Student: A histidine stands among greasy and acidic side chains on the target's helical face. What protein is this, and what do we start from?

Tutor: It is a hemerythrin domain-containing protein from Selenomonas, paired with an 86-residue helical minibinder. All structures and outcomes here come from prediction, so real binding may differ.

Student: The target reads: MYLELLVDHHTSIHSLLKQLSAFTSASMLAANAEEASRAISRLAGLLTVHLAAEDKFLYPSLARSEDEHIRTTAARFDEEMGHLASAFLSYKDAWMTPTKIRQNPAACLDATKEVLAALQERLGREDAQLYPLLQD

The starting binder, our first template, reads: SRRSREELFRELRRLIRAAKNPKKRRTALRKLWQLFGDIAGESFAGEYREILREIIKIFEEIREEYKDDPELAEIMDGFIEILRDL

Modelled complex:
């Protein structure tokens, strides 16, 4: 049950990442700052709930596995998540309002590209390396 | 707005009750999960934290309807714990 919910939630997160990637220039961000800030806020909400679900359900389950490889892999992913969560929090606080986006849309574009790349890489690793550990 | 909040709470109750039916459970839980993410995104502005508390009250009000299904009750209690940590 929880794995299916987590996988479905990845689909929703990827959709928002795609939406944010459509802002391809500083001038697009400045012109659409309300829409961009709403997308950033919604991404923050989905990520927060997603990370909380992994922390509450996924990692405790994997930590109780009798397989040492599963426990070690889960511990590594859990530690790395703290760094990503912190970086994303900084991104959210910097750009979650239209005013901040309009004040420096070029910096917002650069930050958005960095966050998108980091999140896409992390979700891909979860799909390829972490979630399959639950399917045995 | 007040109408938007009323629609949200109506949908929340509908989804909780739909999850009682095993054939609808996965879809209902997926939609509940999506709804929490949407609300959490709004709550970062401070406005929707009160709504998160009202959502928890709704789970508690309906708990008698699902408490005797242990699998569902465990999932719903987990949702409440996540909402309290937001």
């Amino acid at each position: 049950m929880y794995l299916e919910l987590l996988v479905d939630h990845h689909t929703s997160i990827h959709s928002l990442l795609k939406q944010l990637s459509a802002f391809t220039s500083a001038s697009m961000l400045a012109a659409n700052a309300e829409e961009a800030s709403r997308a950033i806020s919604r991404l923050a909400g989905l990520l927060t709930v997603h990370l909380a679900a992994e922390d509450k359900f996924l990692y405790p389950s994997l930590a109780r596995s009798e397989d040492e490889h599963i426990r070690t892999t889960a511990a590594r992913f859990d530690e790395e998540m703290g760094h990503l969560a912190s970086a994303f929090l900084s991104y959210k606080d910097a750009w979650m309002t239209p005013t901040k986006i309009r004040q420096n849309p070029a910096a917002c574009l650069d930050a958005t590209k960095e966050v998108l790349a980091a999140l896409q890489e992390r979700l891909g690793r979860e799909d390829a390396q972490l979630y399959p550990l639950l399917q045995d | 707005s007040r109408r938007s909040r009323e629609e949200l709470f109506r949908e929340l109750r509908r989804l909780i009750r739909a999850a009682k039916n095993p054939k609808k459970r996965r879809t209902a839980l997926r939609k509940l999960w999506q709804l929490f993410g949407d609300i959490a995104g709004e709550s970062f502005a401070g406005e929707y934290r009160e709504i998160l508390r009202e959502i928890i009250k709704i789970f508690e009000e309906i708990r008698e309807e699902y408490k005797d299904d242990p699998e569902l009750a465990e999932i719903m209690d987990g949702f409440i714990e996540i909402l309290r940590d937001l």

What happens with L to H at position 29 and E to S at position 42, both in the binder's helix 2?

Tutor: The design is predicted to bind more weakly, and the template stays. L29 lies against target M1 and L5, while E42 has no steady partner. A polar histidine may suit that greasy patch poorly, but the new pose is too uncertain to tell.

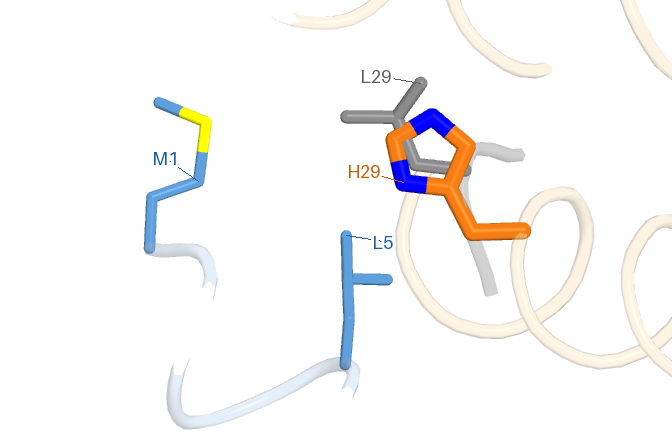
L to H at position 29 beside target M1 and L5, with the old side chain gray, the new orange and target residues blue. In every panel, a dashed line is a polar contact in that particular model; some don't hold up in repeat predictions, and the text doesn't count them.

Student: And F to M at position 44, with G to L at position 78 in helix 4?

Tutor: Predicted binding tightens, and this becomes the template. M44 keeps target M96 but gives up the ring's contacts with A44 and K92. Where glycine only grazed target F57, L78 meets both F57 and Y2. Covering those aromatics could explain the gain, though neither edit is isolated.

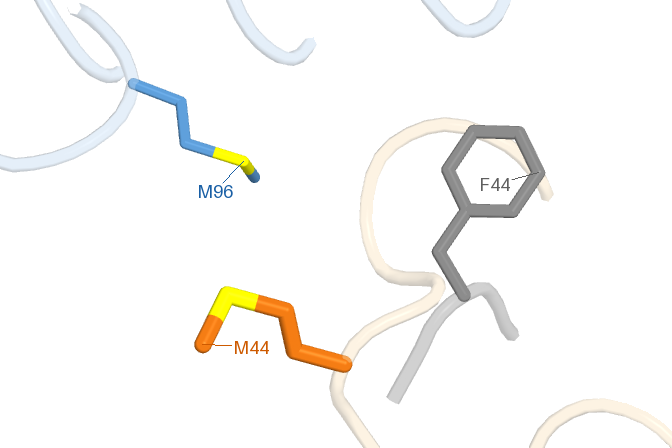
F to M at position 44 near target M96, with the old binder overlaid on the new pose.

Student: What about I to M at position 75 and E to D at position 81?

Tutor: Predicted binding is about the same, so neither is kept. M75 adds target Y2 to isoleucine's contacts with M1 and L5, and the shorter D81 still touches target K56. Both edits conserve the chemistry.

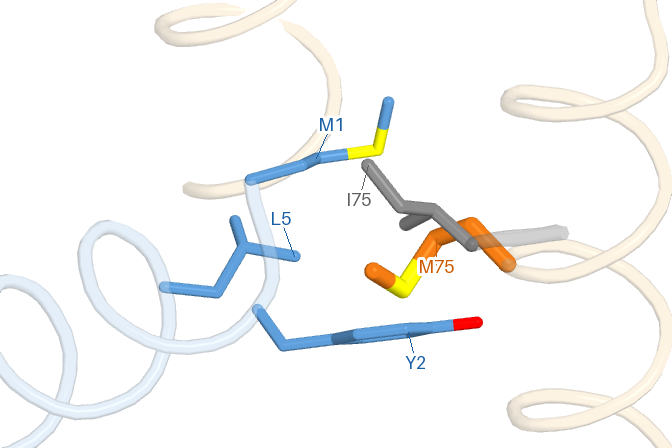
I to M at position 75 with target M1, Y2 and L5.

Student: Suppose we change only F to I at position 36.

Tutor: That is predicted to bind more tightly and enters the template. Both side chains touch target V49, but binder M44 now reaches target T48, and binder G41 makes a backbone hydrogen bond to target S41, while some other contacts lapse. The smaller side chain may let helix 2 settle better.

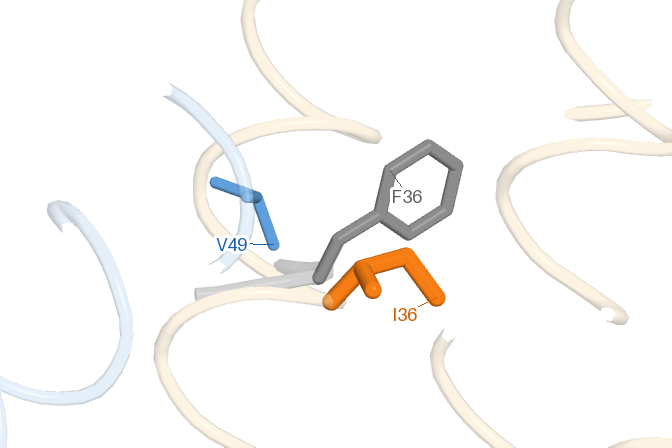
F to I at position 36 next to target V49.

Student: How about L to W at position 29, G to H at position 41 and E to Y at position 81?

Tutor: Binding is expected to be far weaker, and the edits are dropped. No reliable pose emerges. Histidine might crowd the place where G41 approaches target S41, tryptophan might overfill the M1 and L5 patch, and tyrosine cannot replace E81's salt bridge to target K56.

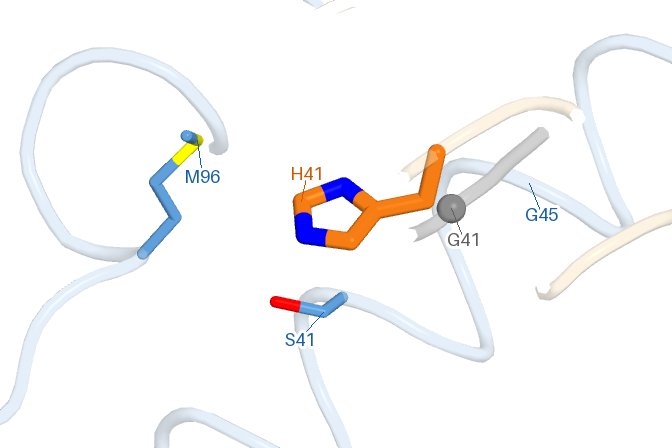
G to H at position 41 near target S41, G45 and M96.

Student: What of E to D at position 71 and E to F at position 81, in helix 4?

Tutor: This pair is predicted to bind more weakly, leaving the template unchanged. D71 still touches target M1, but F81 finds no steady partner. Losing the salt bridge to K56 is a plausible cost, and binder G41's hydrogen bond also disappears.

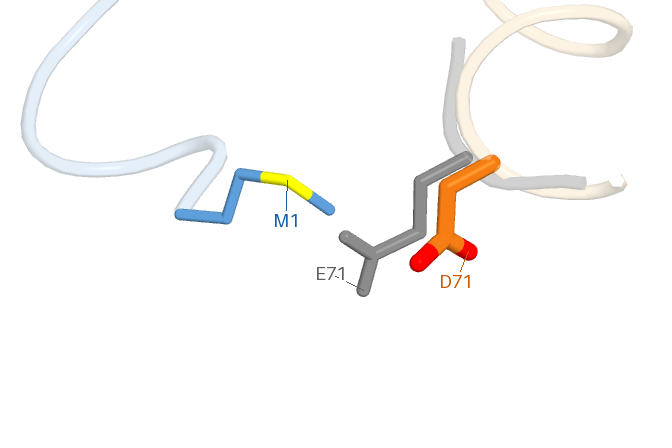
E to D at position 71 beside target M1.

Student: And A to M at position 45 alone?

Tutor: Predicted binding hardly moves, and alanine stays. It only brushes target M96, whereas methionine rests against M96 and S41. Neighbouring binder M44 loses target T48, which may offset that.

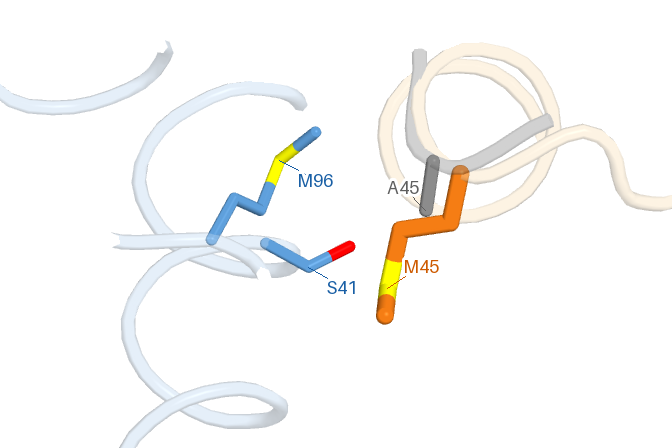
A to M at position 45 with target S41 and M96.

Student: What follows from A to E at position 18, in helix 1, and R to E at position 26, in helix 2?

Tutor: Weaker predicted binding, so both are discarded. Position 18 has no steady target contact either way. R26 touches target E4 and forms a salt bridge with D8, while E26 puts a negative charge near E4. Repulsion replacing attraction is the likely explanation.

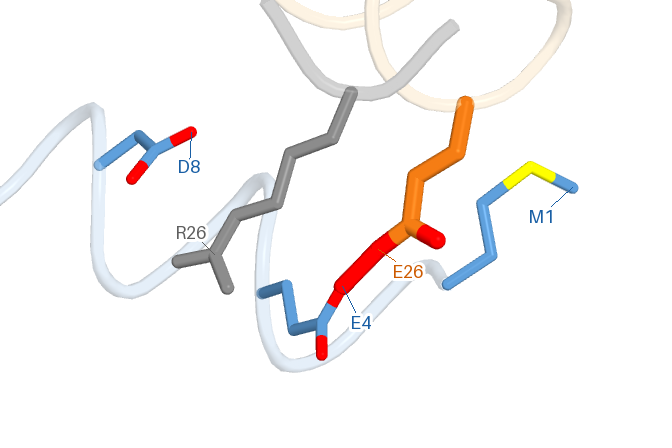
R to E at position 26 facing target M1, E4 and D8.

Student: Take W to T at position 33, I to F at position 36 and M to Y at position 44.

Tutor: The model expects weaker binding, and the template holds. W33 spans target L5, H9, V49 and A53. Threonine hydrogen-bonds to H9 and keeps V49, but loses the others. F36 scarcely reaches V49, reversing an earlier gain, and Y44 loses methionine's contacts around target M96. Each could contribute.

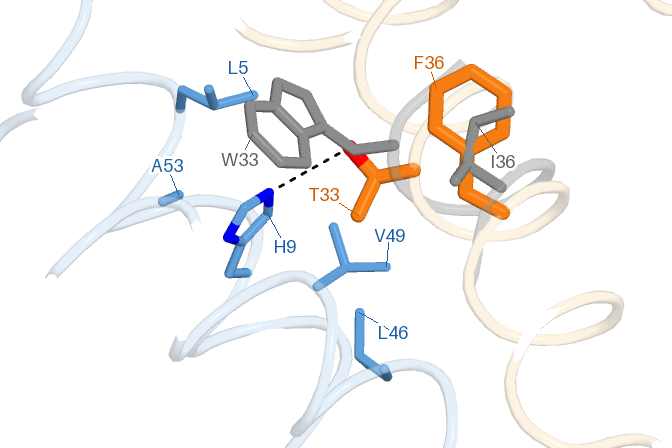
W to T at position 33 and I to F at position 36 among target L5, H9, L46, V49 and A53.

Student: What does E to S at position 42 do by itself?

Tutor: Predicted binding is essentially unchanged, and E42 remains. Either residue only skims target S41. That suggests H29 was the trouble in the first trial, although the template has since changed.

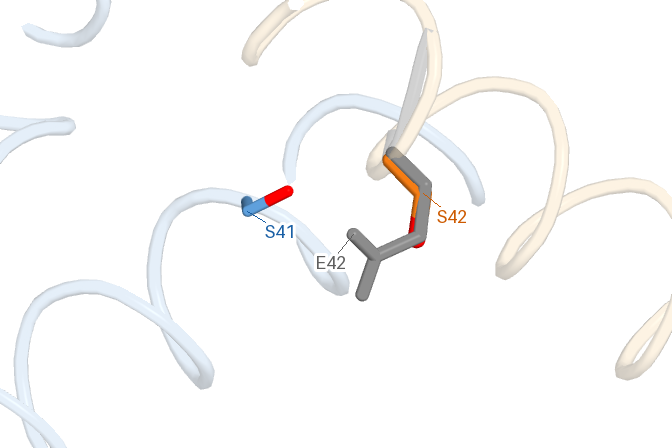
E to S at position 42 near target S41.

Student: How do R to K at position 30, Q to R at position 34 and I to V at position 36 fare?

Tutor: They are predicted to bind more tightly, and all join the template. K30 keeps target D8 and adds L5. R34 trades glutamine's hydrogen bond with target S12 for a salt bridge with D8, which binder R26 relinquishes. V36 touches target V49 only lightly, while binder W33 gains target L6 and binder D38 pairs with target R42. Better charge pairing may help, but the credit cannot be divided.

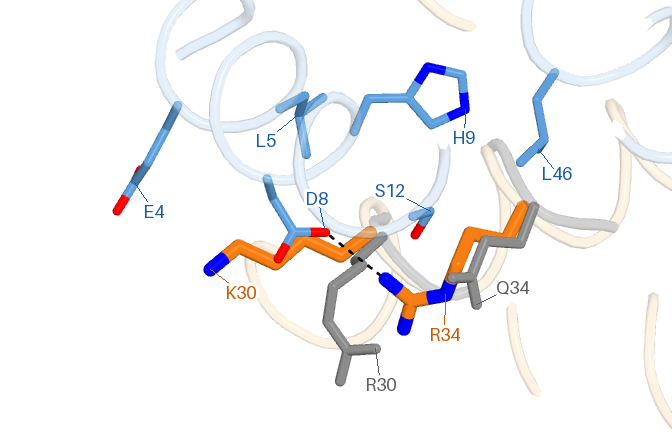
R to K at position 30 and Q to R at position 34 near target E4, L5, D8, H9 and S12.

Student: And L to F at position 29, A to M at position 45 and D to E at position 77?

Tutor: Tighter binding is predicted, making this the template. F29 covers target M1 as well as L5, M45 fills in against target S41 and M96, and the longer E77 reaches target K56, which aspartate just grazed. Since M45 alone made little difference earlier, the other edits or the combination probably matter more.

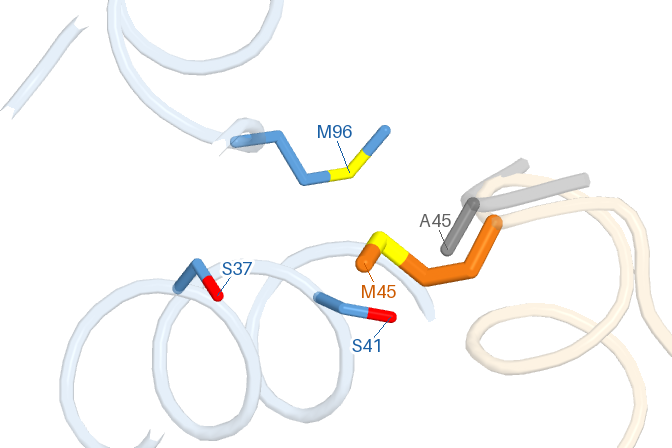
A to M at position 45 beside target S37, S41 and M96.

Student: What about W to N at position 33 with A to V at position 40?

Tutor: These are expected to bind more weakly and are not adopted. N33 hydrogen-bonds to target H9 and the backbone of L5, but gives up L6, V49 and A53. V40 adds contact with target G45, T48 and V49. As with threonine, polar bonds seem a poor substitute for tryptophan's broad surface.

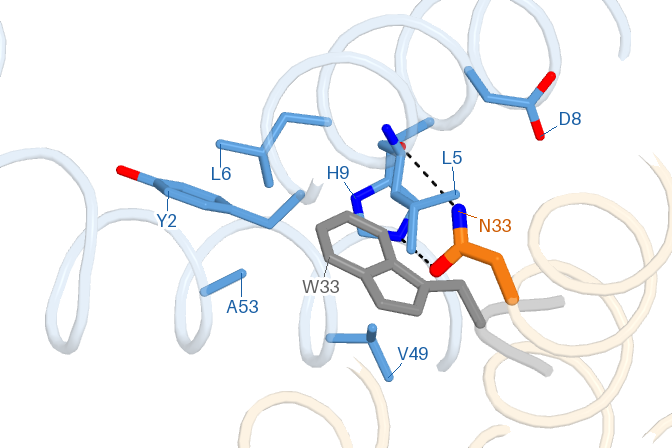
W to N at position 33 among target L5, L6, H9, V49 and A53.

Student: Consider R to Y at position 26, K to L at position 30 and M to E at position 45.

Tutor: Predicted binding is much weaker, so the template stands. R26 and K30 both form salt bridges with target E4. Y26 offers it a hydrogen bond instead, and L30 touches only target L5. E45 keeps target S41 but loses M96. Removing positive charge opposite an acidic patch is probably costly.

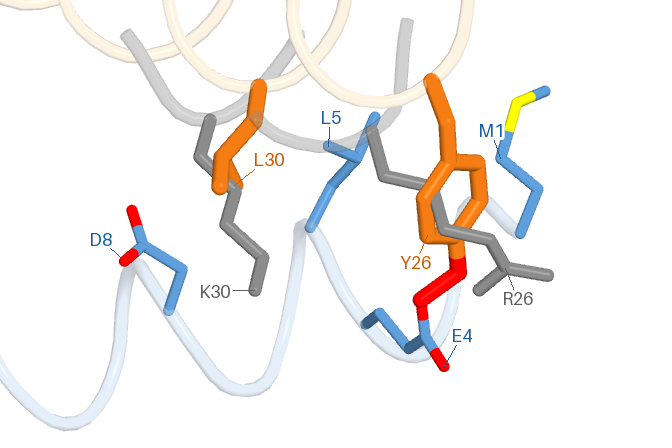
R to Y at position 26 and K to L at position 30 facing target M1, E4, L5 and D8.

Student: And G to S at position 37, E to R at position 71 and L to A at position 78?

Tutor: The design is predicted to bind far more weakly and is set aside. By now L78 nestles among target A52, A53, K56 and F57, and alanine holds none of them. R71 nearly loses target M1. S37 gains a hydrogen bond to target H9 and contact with L46. The vacated leucine site is the main suspect, though not isolated.

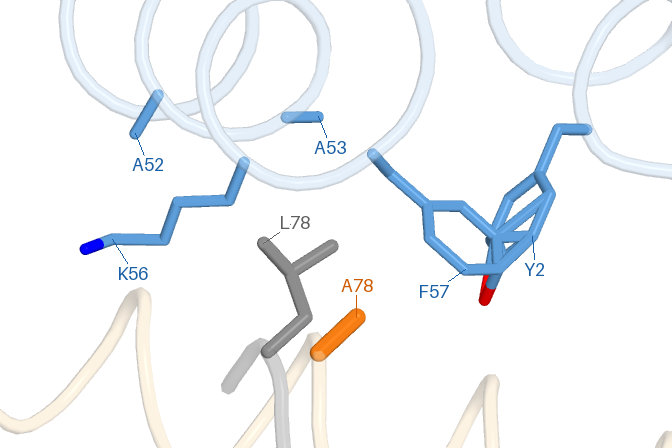
L to A at position 78 with target Y2, A52, A53, K56 and F57.

Student: What happens with E to D at position 74?

Tutor: Predicted binding stays level, and E74 is retained. Both acids touch target F57. Aspartate adds a hydrogen bond to target Y2, with no evident benefit.

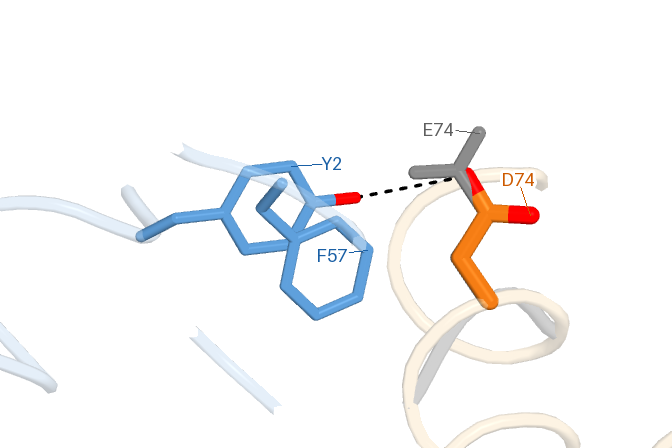
E to D at position 74 beside target Y2 and F57.

Student: How about A to R at position 40, E to S at position 42 and M to A at position 45?

Tutor: Far weaker binding is predicted, and none is kept. There is no trustworthy pose to inspect. Swaps between these residues at 42 and 45 mattered little before, so suspicion falls on R40. Alanine there just brushes target G45, and a long, charged side chain may not fit.

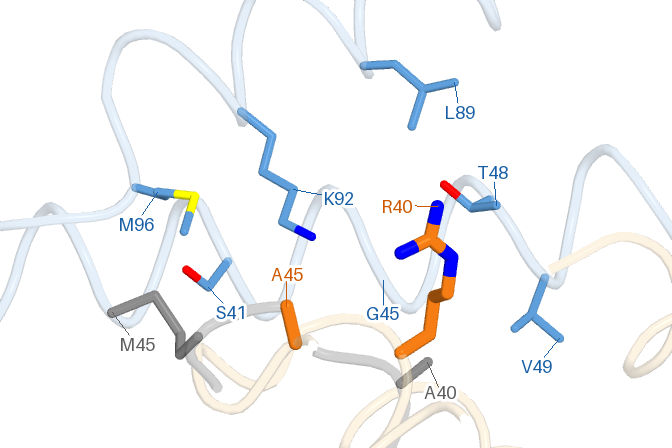
A to R at position 40 and M to A at position 45 near target S41, G45, T48, K92 and M96.

Student: And M to A at position 44, E to S at position 71 and E to I at position 74?

Tutor: This is expected to bind much more weakly, so the template is unaltered. M44 lies against target A44, K92 and M96, while alanine only grazes K92. S71 loses target M1, and I74 leaves target F57. Contact thins on both helices, so the blame may be shared.

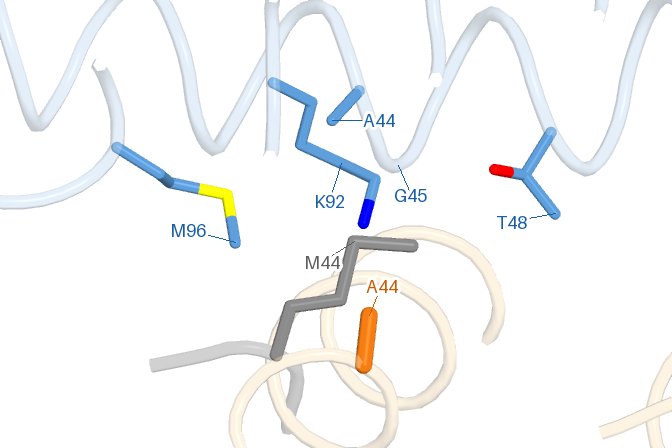
M to A at position 44 near target A44, T48, K92 and M96.

Student: Which design comes out best overall?

Tutor: The template that gained F29, M45 and E77. It also carries K30, R34, V36, M44 and L78, and is predicted to bind far more tightly than the start, with a confidently modelled interface.

Its sequence is: SRRSREELFRELRRLIRAAKNPKKRRTAFKKLWRLVGDIAGESMMGEYREILREIIKIFEEIREEYKDDPELAEIMELFIEILRDL

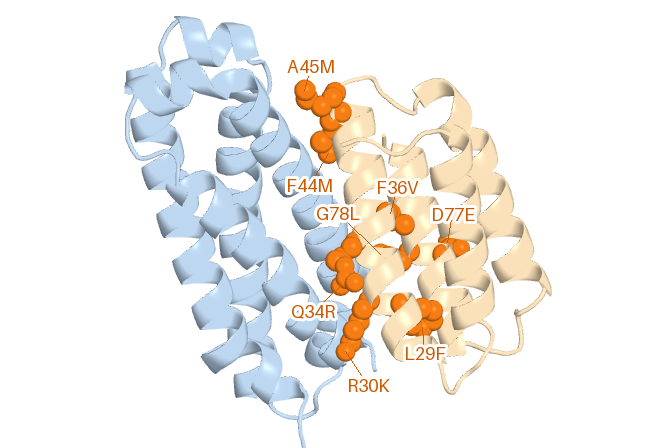
The final complex, target pale blue and binder pale orange, with side chains that differ from the start as orange spheres.

Student: So what does this target want from a binder?

Tutor: The predictions favor a hydrophobic centre with matched charges around it, though most evidence comes from combined edits. On binder helix 2, that means tryptophan at 33 across target L5, H9 and V49, phenylalanine at 29 against M1 and L5, isoleucine or valine at 36, and methionine at 44 by M96. On helix 4, it means leucine at 78 beside target F57.

Positive side chains at binder 26, 30 and 34 suit target E4 and D8, while acids at binder 38 and 81 suit target R42 and K56. Binder positions 42, 45 and 75 tolerate some variation.

The predictions argue against removing or reversing those charges, placing small polar residues at 33, cutting 44 or 78 down to alanine, and putting bulky residues at 40 or 41, where the helices come close.